The starting design is a 113-residue nanobody set against the bacterial UPF0102 protein DEW46_10435.

Target sequence: MLRLTSNELLHRQPSQASRDAIGRYGERAAARYLKRHGFRIVYRNFRVPAGELDLVAREGEELVFVEVKTRRRGHLRGRPMDAVDQAKQRKIVRAALAYLRLLGHPEIRFRFDVVEVWMSEEGRYPKCHLIREAFTMPADWRY

Starting nanobody: QVQLQESGGGLVQPGGSLRLSCAASGTTRPPFFIGWYRQAPGKERELVASISKGGETLYAESVEGRFTISRDNVKNTLYLQMNSLKPEDTAMYYCRDFLWDSWGQGTQVTVSS

Predicted starting complex, target first:
């Protein structure tokens, strides 16, 4: 498990700690799911002023920026477009560009995936659903 | 793929210093975004510090002000200068590349009186 690159775990408040614990649970479930499906997790909880990335992974030759969404029991299965709004997409893309800059602007294929984590009422294991290429970088943005 | 080899670990008294090195090979270019992790017995590996090609650094709160990460692009070597060492810094230290998910074999740091 990656250590935090921010102070989120060390500066908890009761309500913030609860939100952080739920988020950590969903991210851990997503990471386990991705590993079982051949991904390698290279960074967790990458944060910069421009935005944040829940998971950064490799699938073969591709670098995959993964947003993790946790759905509550009782909710209907959402469509991919309902999962990440455009403002959030822009923050994720900005954080990904920052990650790529830190890597030295590698010539590498990359994409943006979403993992939905379904909290189970009766089962012990959350169910995960991967949405490949859930959104793309705007065509006029430079990489 | 890049190959990573750590060195510089050892036994040191509290308050002492060590300098860890991580040599990168197996590629014509050094890893650009790379970091140090540590794993204490019974615990998960945790990120200690990272550095980008441009020298931008990030530190875990537990080591900020005491540890300094740096790199030598001519030697393709990453360094971790560890000062004011505490018993809780005792761990196996690993370097890791954030593009290819490459890890070294680790170097042990033991801080004990």
């Amino acid at each position: 498990m990656l250590r935090l690159t921010s102070n989120e775990l060390l500066h908890r408040q009761p309500s913030q700690a609860s939100r952080d614990a739920i988020g950590r649970y969903g991210e851990r479930a997503a990471a386990r799911y991705l590993k079982r499906h051949g991904f390698r997790i290279v960074y967790r909880n990458f944060r910069v002023p421009a935005g944040e990335l829940d998971l950064v992974a490799r699938e073969g030759e591709e670098l995959v920026f993964v947003e993790v969404k946790t759905r509550r029991r009782g909710h209907l299965r959402g469509r991919p477009m309902d999962a990440v709004d455009q403002a959030k997409q822009r923050k994720i893309v900005r954080a990904a560009l920052a990650y790529l800059r830190l890597l030295g602007h590698p010539e590498i294929r990359f994409r943006f995936d979403v993992v939905e984590v379904w909290m189970s009422e009766e089962g012990r294991y959350p169910k995960c659903h991967l949405i490949r290429e859930a959104f793309t970088m705007p065509a006029d943005w430079r990489y | 793929q890049v190959q990573l080899q750590e060195s510089g670990g050892g036994l040191v008294q509290p308050g002492g210093s060590l300098r860890l090195s991580c040599a990168a090979s197996g590629t014509t270019r050094p890893p650009f975004f790379i970091g140090w992790y540590r794993q204490a017995p019974g615990k998960e590996r945790e990120l200690v510090a990272s550095i980008s090609k441009g020298g931008e650094t990030l530190y875990a709160e537990s080591v900020e002000g005491r540890f300094t990460i740096s790199r030598d692009n001519v030697k393709n070597t990453l360094y971790l200068q560890m000062n004011s060492l505490k018993p809780e810094d005792t761990a196996m230290y690993y370097c890791r590349d954030f593009l290819w998910d490459s890890w070294g074999q680790g170097t042990q740091v033991t801080v004990s009186s």

All structures and outcomes described here are computed predictions that have not been verified by measurement. Residues are numbered sequentially along each chain, not by an antibody scheme.

In the binder's CDR1, Phe33 lies against target Tyr43, Phe46, Tyr99, Leu102 and Leu103, a hydrophobic patch where strand meets helix, while Phe32 rests on target Leu103 and Gly104. In CDR2, Ser52 touches target Leu102, and Glu56 forms a salt bridge with target Arg101. In CDR3, Arg96 reaches the target strand at Ile41 and Val42, Phe98 meets target Tyr43, Leu99 and Trp100 contact target Arg58, and Asp101 leans on target Arg40.

## Round 1: F32Y and F98L

Introducing F32Y and F98L is predicted to lower binding sharply. In the parent sequence, the best design so far, Phe32 covers target Leu103 and Gly104, while Phe98 lies against target Tyr43 and makes a backbone hydrogen bond to target Tyr99. The variant cannot be placed reliably, and the effect of the added hydroxyl cannot be separated from that of the lost ring. Neither substitution is kept.

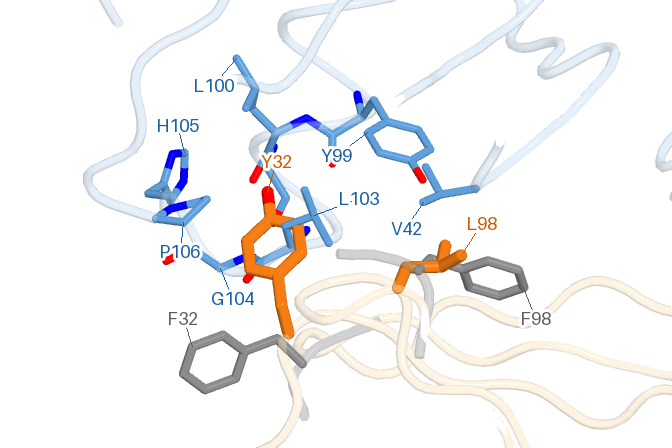
F32Y and F98L laid onto the parent's pose, with old side chains in gray, new ones in orange and target residues, including Tyr99, Leu103 and Gly104, in blue. Dashes in these pictures mark polar contacts in a single prediction; a bond that most other predictions lack is treated as absent in the text.

## Round 2: R96K

The expectation is that R96K strengthens binding greatly. Arg96 hydrogen-bonds to the backbone of target Ile41 and rests on Val42, whereas lysine bonds to the backbone of Val42. Binder Asp101 trades its packing against target Arg40 for a backbone hydrogen bond, and binder Leu99 loses its bond to target Arg58. Lysine keeps the positive charge, and its compact tip may fit this strand more easily. R96K enters the parent sequence.

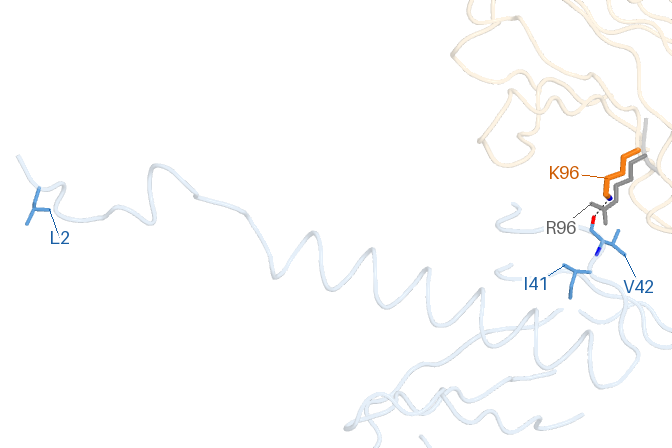
R96K beside target Ile41 and Val42.

## Round 3: L99Q

With L99Q in place, the target is predicted to be engaged far less well than by the parent sequence. Binder Leu99 makes a hydrophobic contact with target Leu103, and the glutamine variant has no dependable pose. A polar amide probably gains too little there to repay shedding its water. Leucine stays.

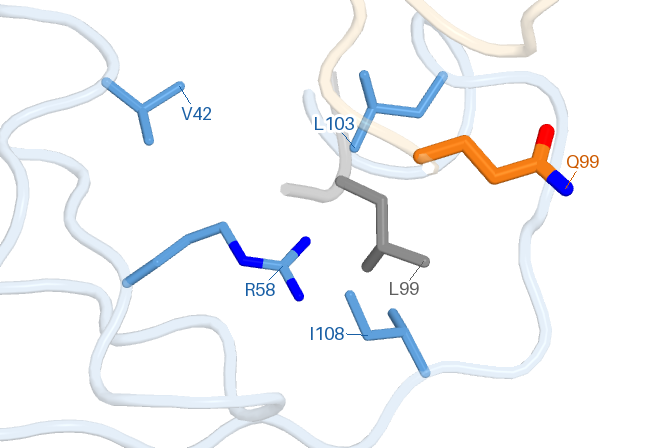
L99Q with target Val42, Arg58, Leu103 and Ile108.

## Round 4: F32Y and S52G

With F32Y and S52G, predicted binding improves. Tyr32 rests on target Leu103 just as phenylalanine does, while Gly52 gives up most of serine's contact with target Leu102. The binder shifts: Glu56 settles against target Leu102, Lys96 packs against target Val42, and Leu99 regains its backbone bond to target Arg58. Binder Asp101 loses its bond to target Arg40 and its contact with Val42.

Removing the serine side chain may give the binder room to reseat, although this round cannot assign the credit. Both substitutions are carried forward.

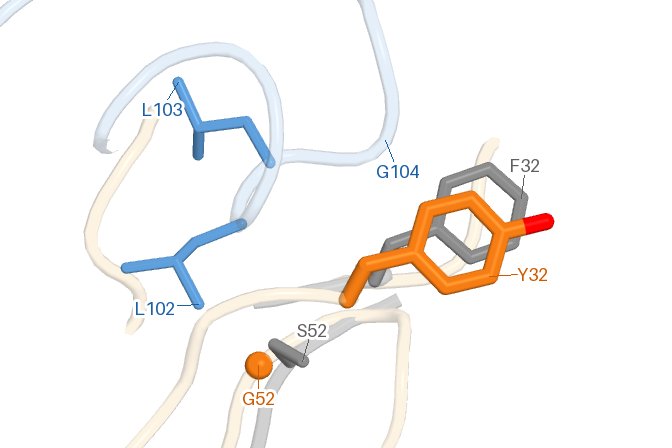
F32Y and S52G near target Leu102, Leu103 and Gly104.

## Round 5: F98S

In the model, F98S renders the binder much less sticky toward the target. Serine could in principle keep the backbone bond to target Tyr99, but it cannot replace a ring lying against target Tyr43. That loss may be why no convincing pose emerges. Phe98 is retained.

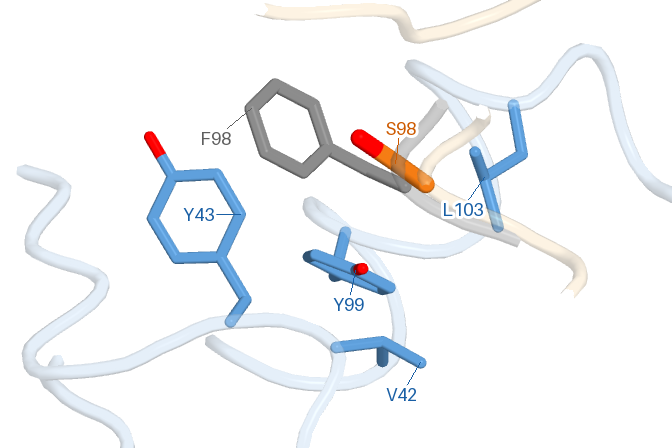
F98S with target Val42, Tyr43, Tyr99 and Leu103.

## Round 6: F33I and K96Q

Introducing F33I and K96Q is expected to reduce binding severely. Isoleucine puts a shorter, branched side chain where Phe33 spans the hydrophobic patch, and glutamine removes the charge beside target Val42. Either could be responsible, and there is no trustworthy pose to distinguish them. The parent sequence stands.

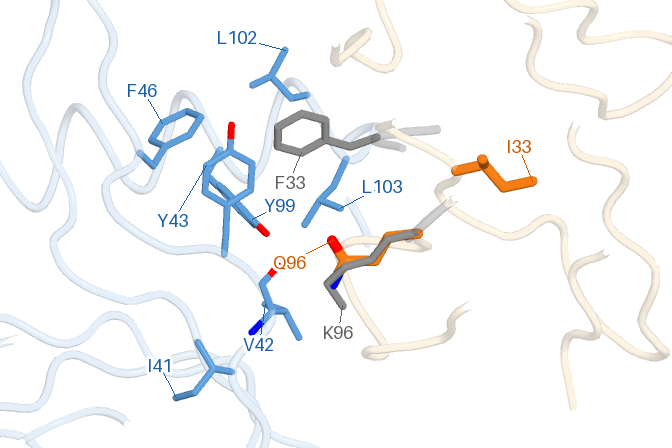
F33I and K96Q laid onto the parent's pose, near target Val42, Tyr43, Phe46 and Tyr99.

## Round 7: F33M and G52S

The prediction is that F33M and G52S weaken binding greatly. Met33 still reaches Tyr99, Leu102 and Leu103 on the target helix but loses Tyr43 and Phe46 on the strand. Ser52 again presses on target Leu102, and the pose shifts. Binder Glu56 leaves that leucine, and binder Arg29 loses a hydrogen bond to the backbone of target Leu103.

New contacts from binder Trp100 to target Arg58 and binder Asp101 to target Val42 apparently do not compensate. Either substitution may carry the cost, and both are dropped.

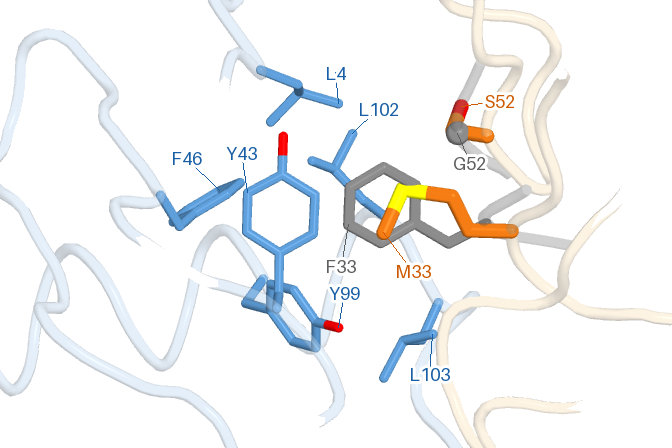
F33M and G52S with target Tyr43, Phe46, Tyr99, Leu102 and Leu103.

## Round 8: F33H

With F33H in place, modelled engagement of the target is far worse than with the parent sequence. Histidine offers a ring, but a smaller and more polar one, which probably suits the aromatic and leucine side chains around Phe33 poorly. The variant finds no reliable placement and is set aside.

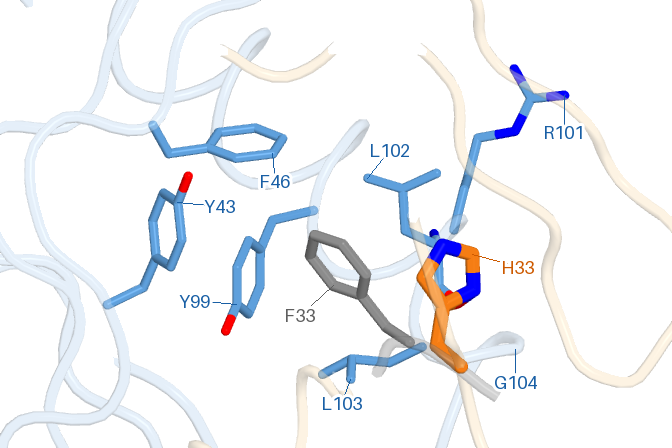
F33H among target Tyr43, Phe46, Tyr99, Leu102 and Leu103.

## Round 9: S50P and K96E

With S50P and K96E, computed binding weakens drastically. In the parent sequence, Ser50 only grazes target Tyr43 and Lys96 lies against target Val42; the variant's pose is uncertain. Proline may distort the binder's backbone, and glutamate cannot donate hydrogen bonds to the target's carbonyls as lysine can. Neither explanation is tested alone, and neither substitution is kept.

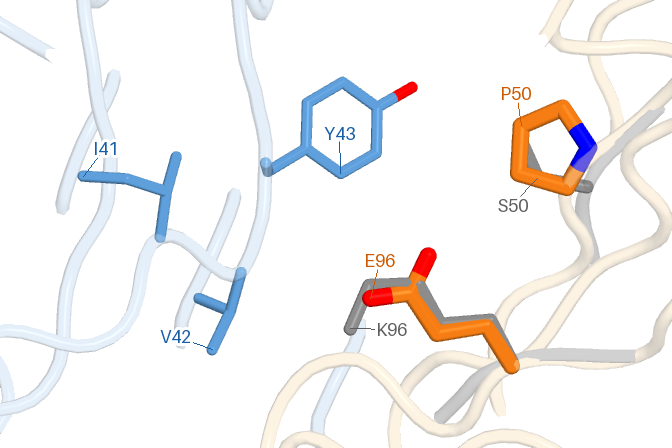
S50P and K96E laid onto the parent's pose, beside target Ile41, Val42 and Tyr43.

## Round 10: F33D and D101W

As modelled, F33D and D101W leave the binder far less sticky toward the target. Aspartate brings a charge to the hydrophobic patch that Phe33 covers, while tryptophan adds bulk where binder Asp101 meets target Arg40. Burying a charge is usually costly, but with paired changes and no credible pose, the cause remains open. The parent sequence is unchanged.

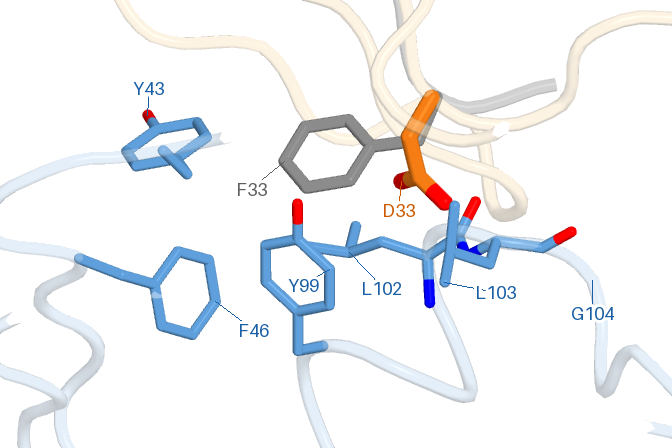
F33D laid onto the parent's pose, facing target Tyr43, Phe46, Tyr99, Leu102 and Leu103.

## Round 11: F33Y and E56I

Introducing F33Y and E56I is predicted to leave binding about intact. Tyr33 keeps all of phenylalanine's partners, suggesting that a six-membered aromatic ring is what the patch needs. Ile56 touches target Leu102, as glutamate does, and also reaches target Leu10.

Elsewhere, binder Tyr32 gains target Gly104, Lys53 gains target Leu102, and Asp101 swaps packing for a backbone bond at target Arg40. Binder Arg29 loses its bond to target Leu103, and Lys96 its packing on target Val42. The exchanges seem to balance, and the parent sequence stays.

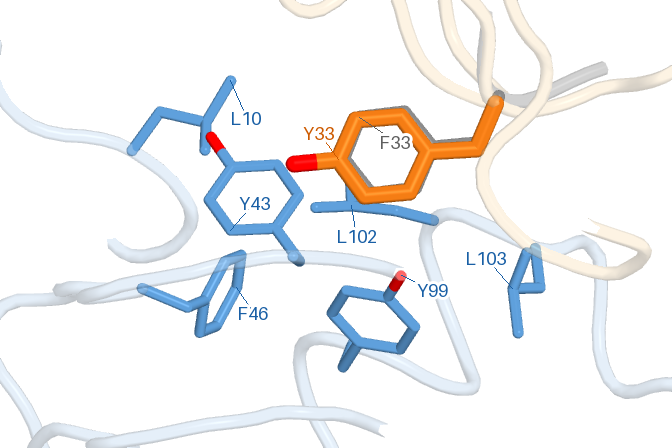
F33Y, with the parent laid onto the new pose, among target Tyr43, Phe46, Tyr99, Leu102 and Leu103.

## Round 12: D101G

The expectation is that D101G strengthens binding. Binder Asp101 leans on target Arg40, whereas glycine only brushes Arg40 and Val42. Meanwhile, binder Lys96 gains a hydrogen bond to the backbone of target Ile41. Removing a nearby carboxylate may free the lysine to face the target, so giving up one contact can help another. D101G joins the parent sequence.

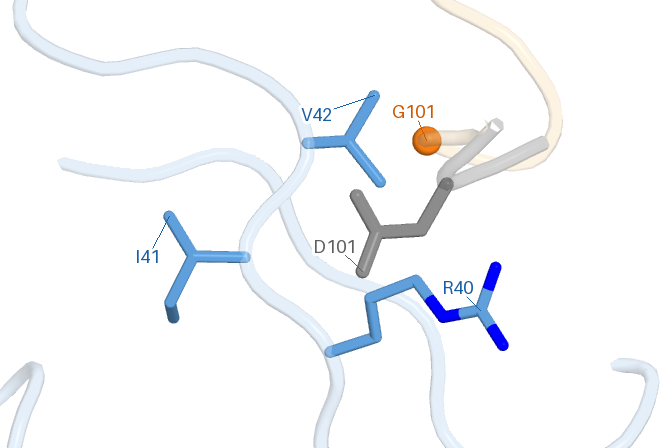
D101G beside target Arg40, Ile41 and Val42.

## Round 13: G52L

With G52L in place, the target is expected to be held far more weakly than by the parent sequence. Leucine packs against target Leu102, which glycine hardly reaches, and binder Tyr32 gains target Gly104. But the pose shifts, and target Leu102 loses both its backbone-to-backbone bond with binder Lys53 and its contact with binder Glu56. The added bulk probably props CDR2 away from the helix. Gly52 remains.

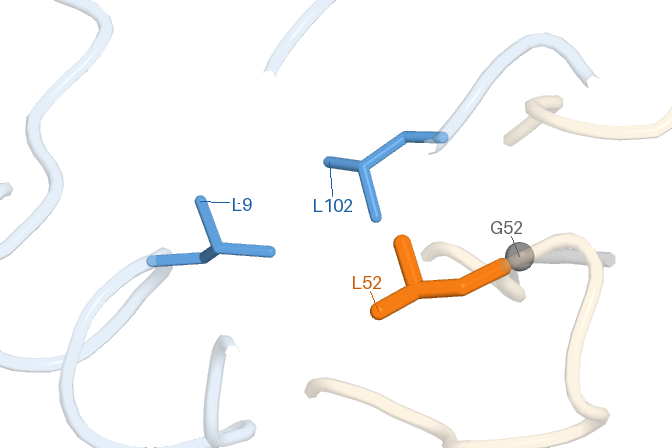
G52L, with the parent laid onto the new pose, near target Leu9 and Leu102.

## Round 14: Y32M

With Y32M, predicted binding holds roughly steady. Methionine covers target Leu103 as tyrosine does, so this contact seems not to require a ring. Binder Arg29 loses its bonds to the backbone of target Leu103 and Gly104 and its packing on Pro106; the contacts do not explain why this costs so little. The parent sequence keeps Tyr32.

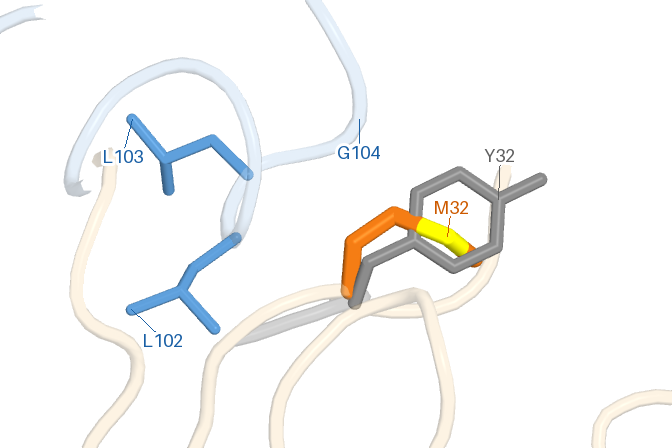
Y32M, with the parent laid onto the new pose, beside target Leu102, Leu103 and Gly104.

## Round 15: F98I

In the model, F98I makes the binder much less sticky toward the target, with no dependable pose. Isoleucine is hydrophobic but lacks the flat face that Phe98 presents to target Tyr43. Together with the serine and leucine variants, this suggests that shape matters here as well as hydrophobicity. Phe98 stays.

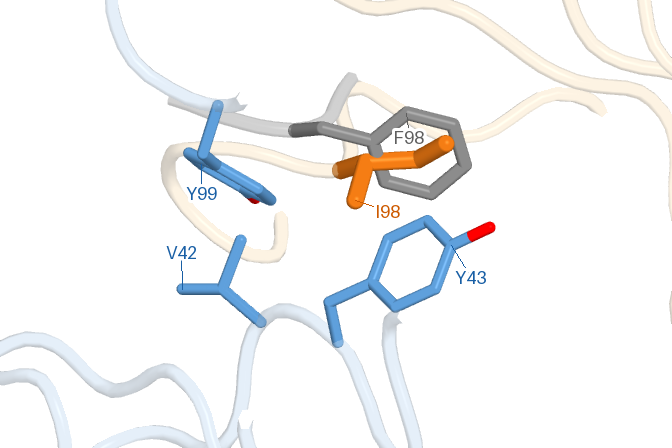
F98I laid onto the parent's pose, with target Val42, Tyr43 and Tyr99.

## What this target wants

The best design is that of round 12. It carries F32Y, S52G, R96K and D101G, has a confidently modelled interface, and is predicted to bind far better than the start.

Final nanobody: QVQLQESGGGLVQPGGSLRLSCAASGTTRPPYFIGWYRQAPGKERELVASIGKGGETLYAESVEGRFTISRDNVKNTLYLQMNSLKPEDTAMYYCKDFLWGSWGQGTQVTVSS

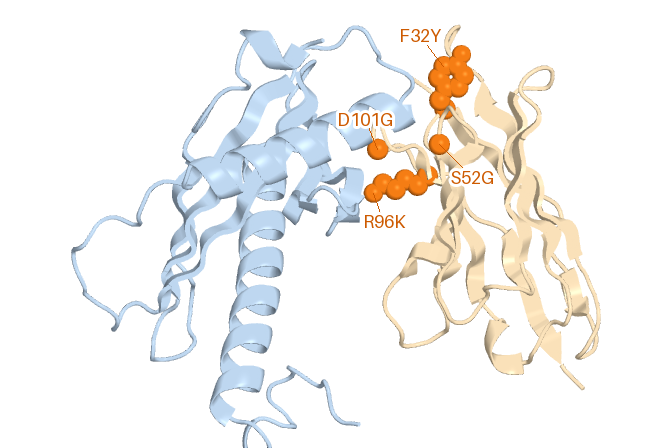
The whole final complex, with the target in pale blue, the binder in pale orange and the side chains that differ from the start as orange spheres.

The predictions favor a hydrophobic core on the binder: phenylalanine, or probably tyrosine, at 33 to bridge the target's strand and helix, phenylalanine at 98 against target Tyr43, and leucine at 99 against target Leu103 and Pro106. Position 32 is more forgiving, accepting tyrosine or methionine.

Around that core, they favor hydrogen bonds to the target's backbone, with binder Lys96, preferred over arginine, reaching target Ile41 and Val42, and the backbone of binder Lys53 meeting target Leu102. Glycines at binder positions 52 and 101 appear to leave room for these bonds. The predictions argue against bulk at 52, a polar side chain at 99, losing the ring at 98, and histidine at 33. Non-aromatic residues at 33 and neutral or acidic ones at 96 also look risky, though they appear only alongside other substitutions.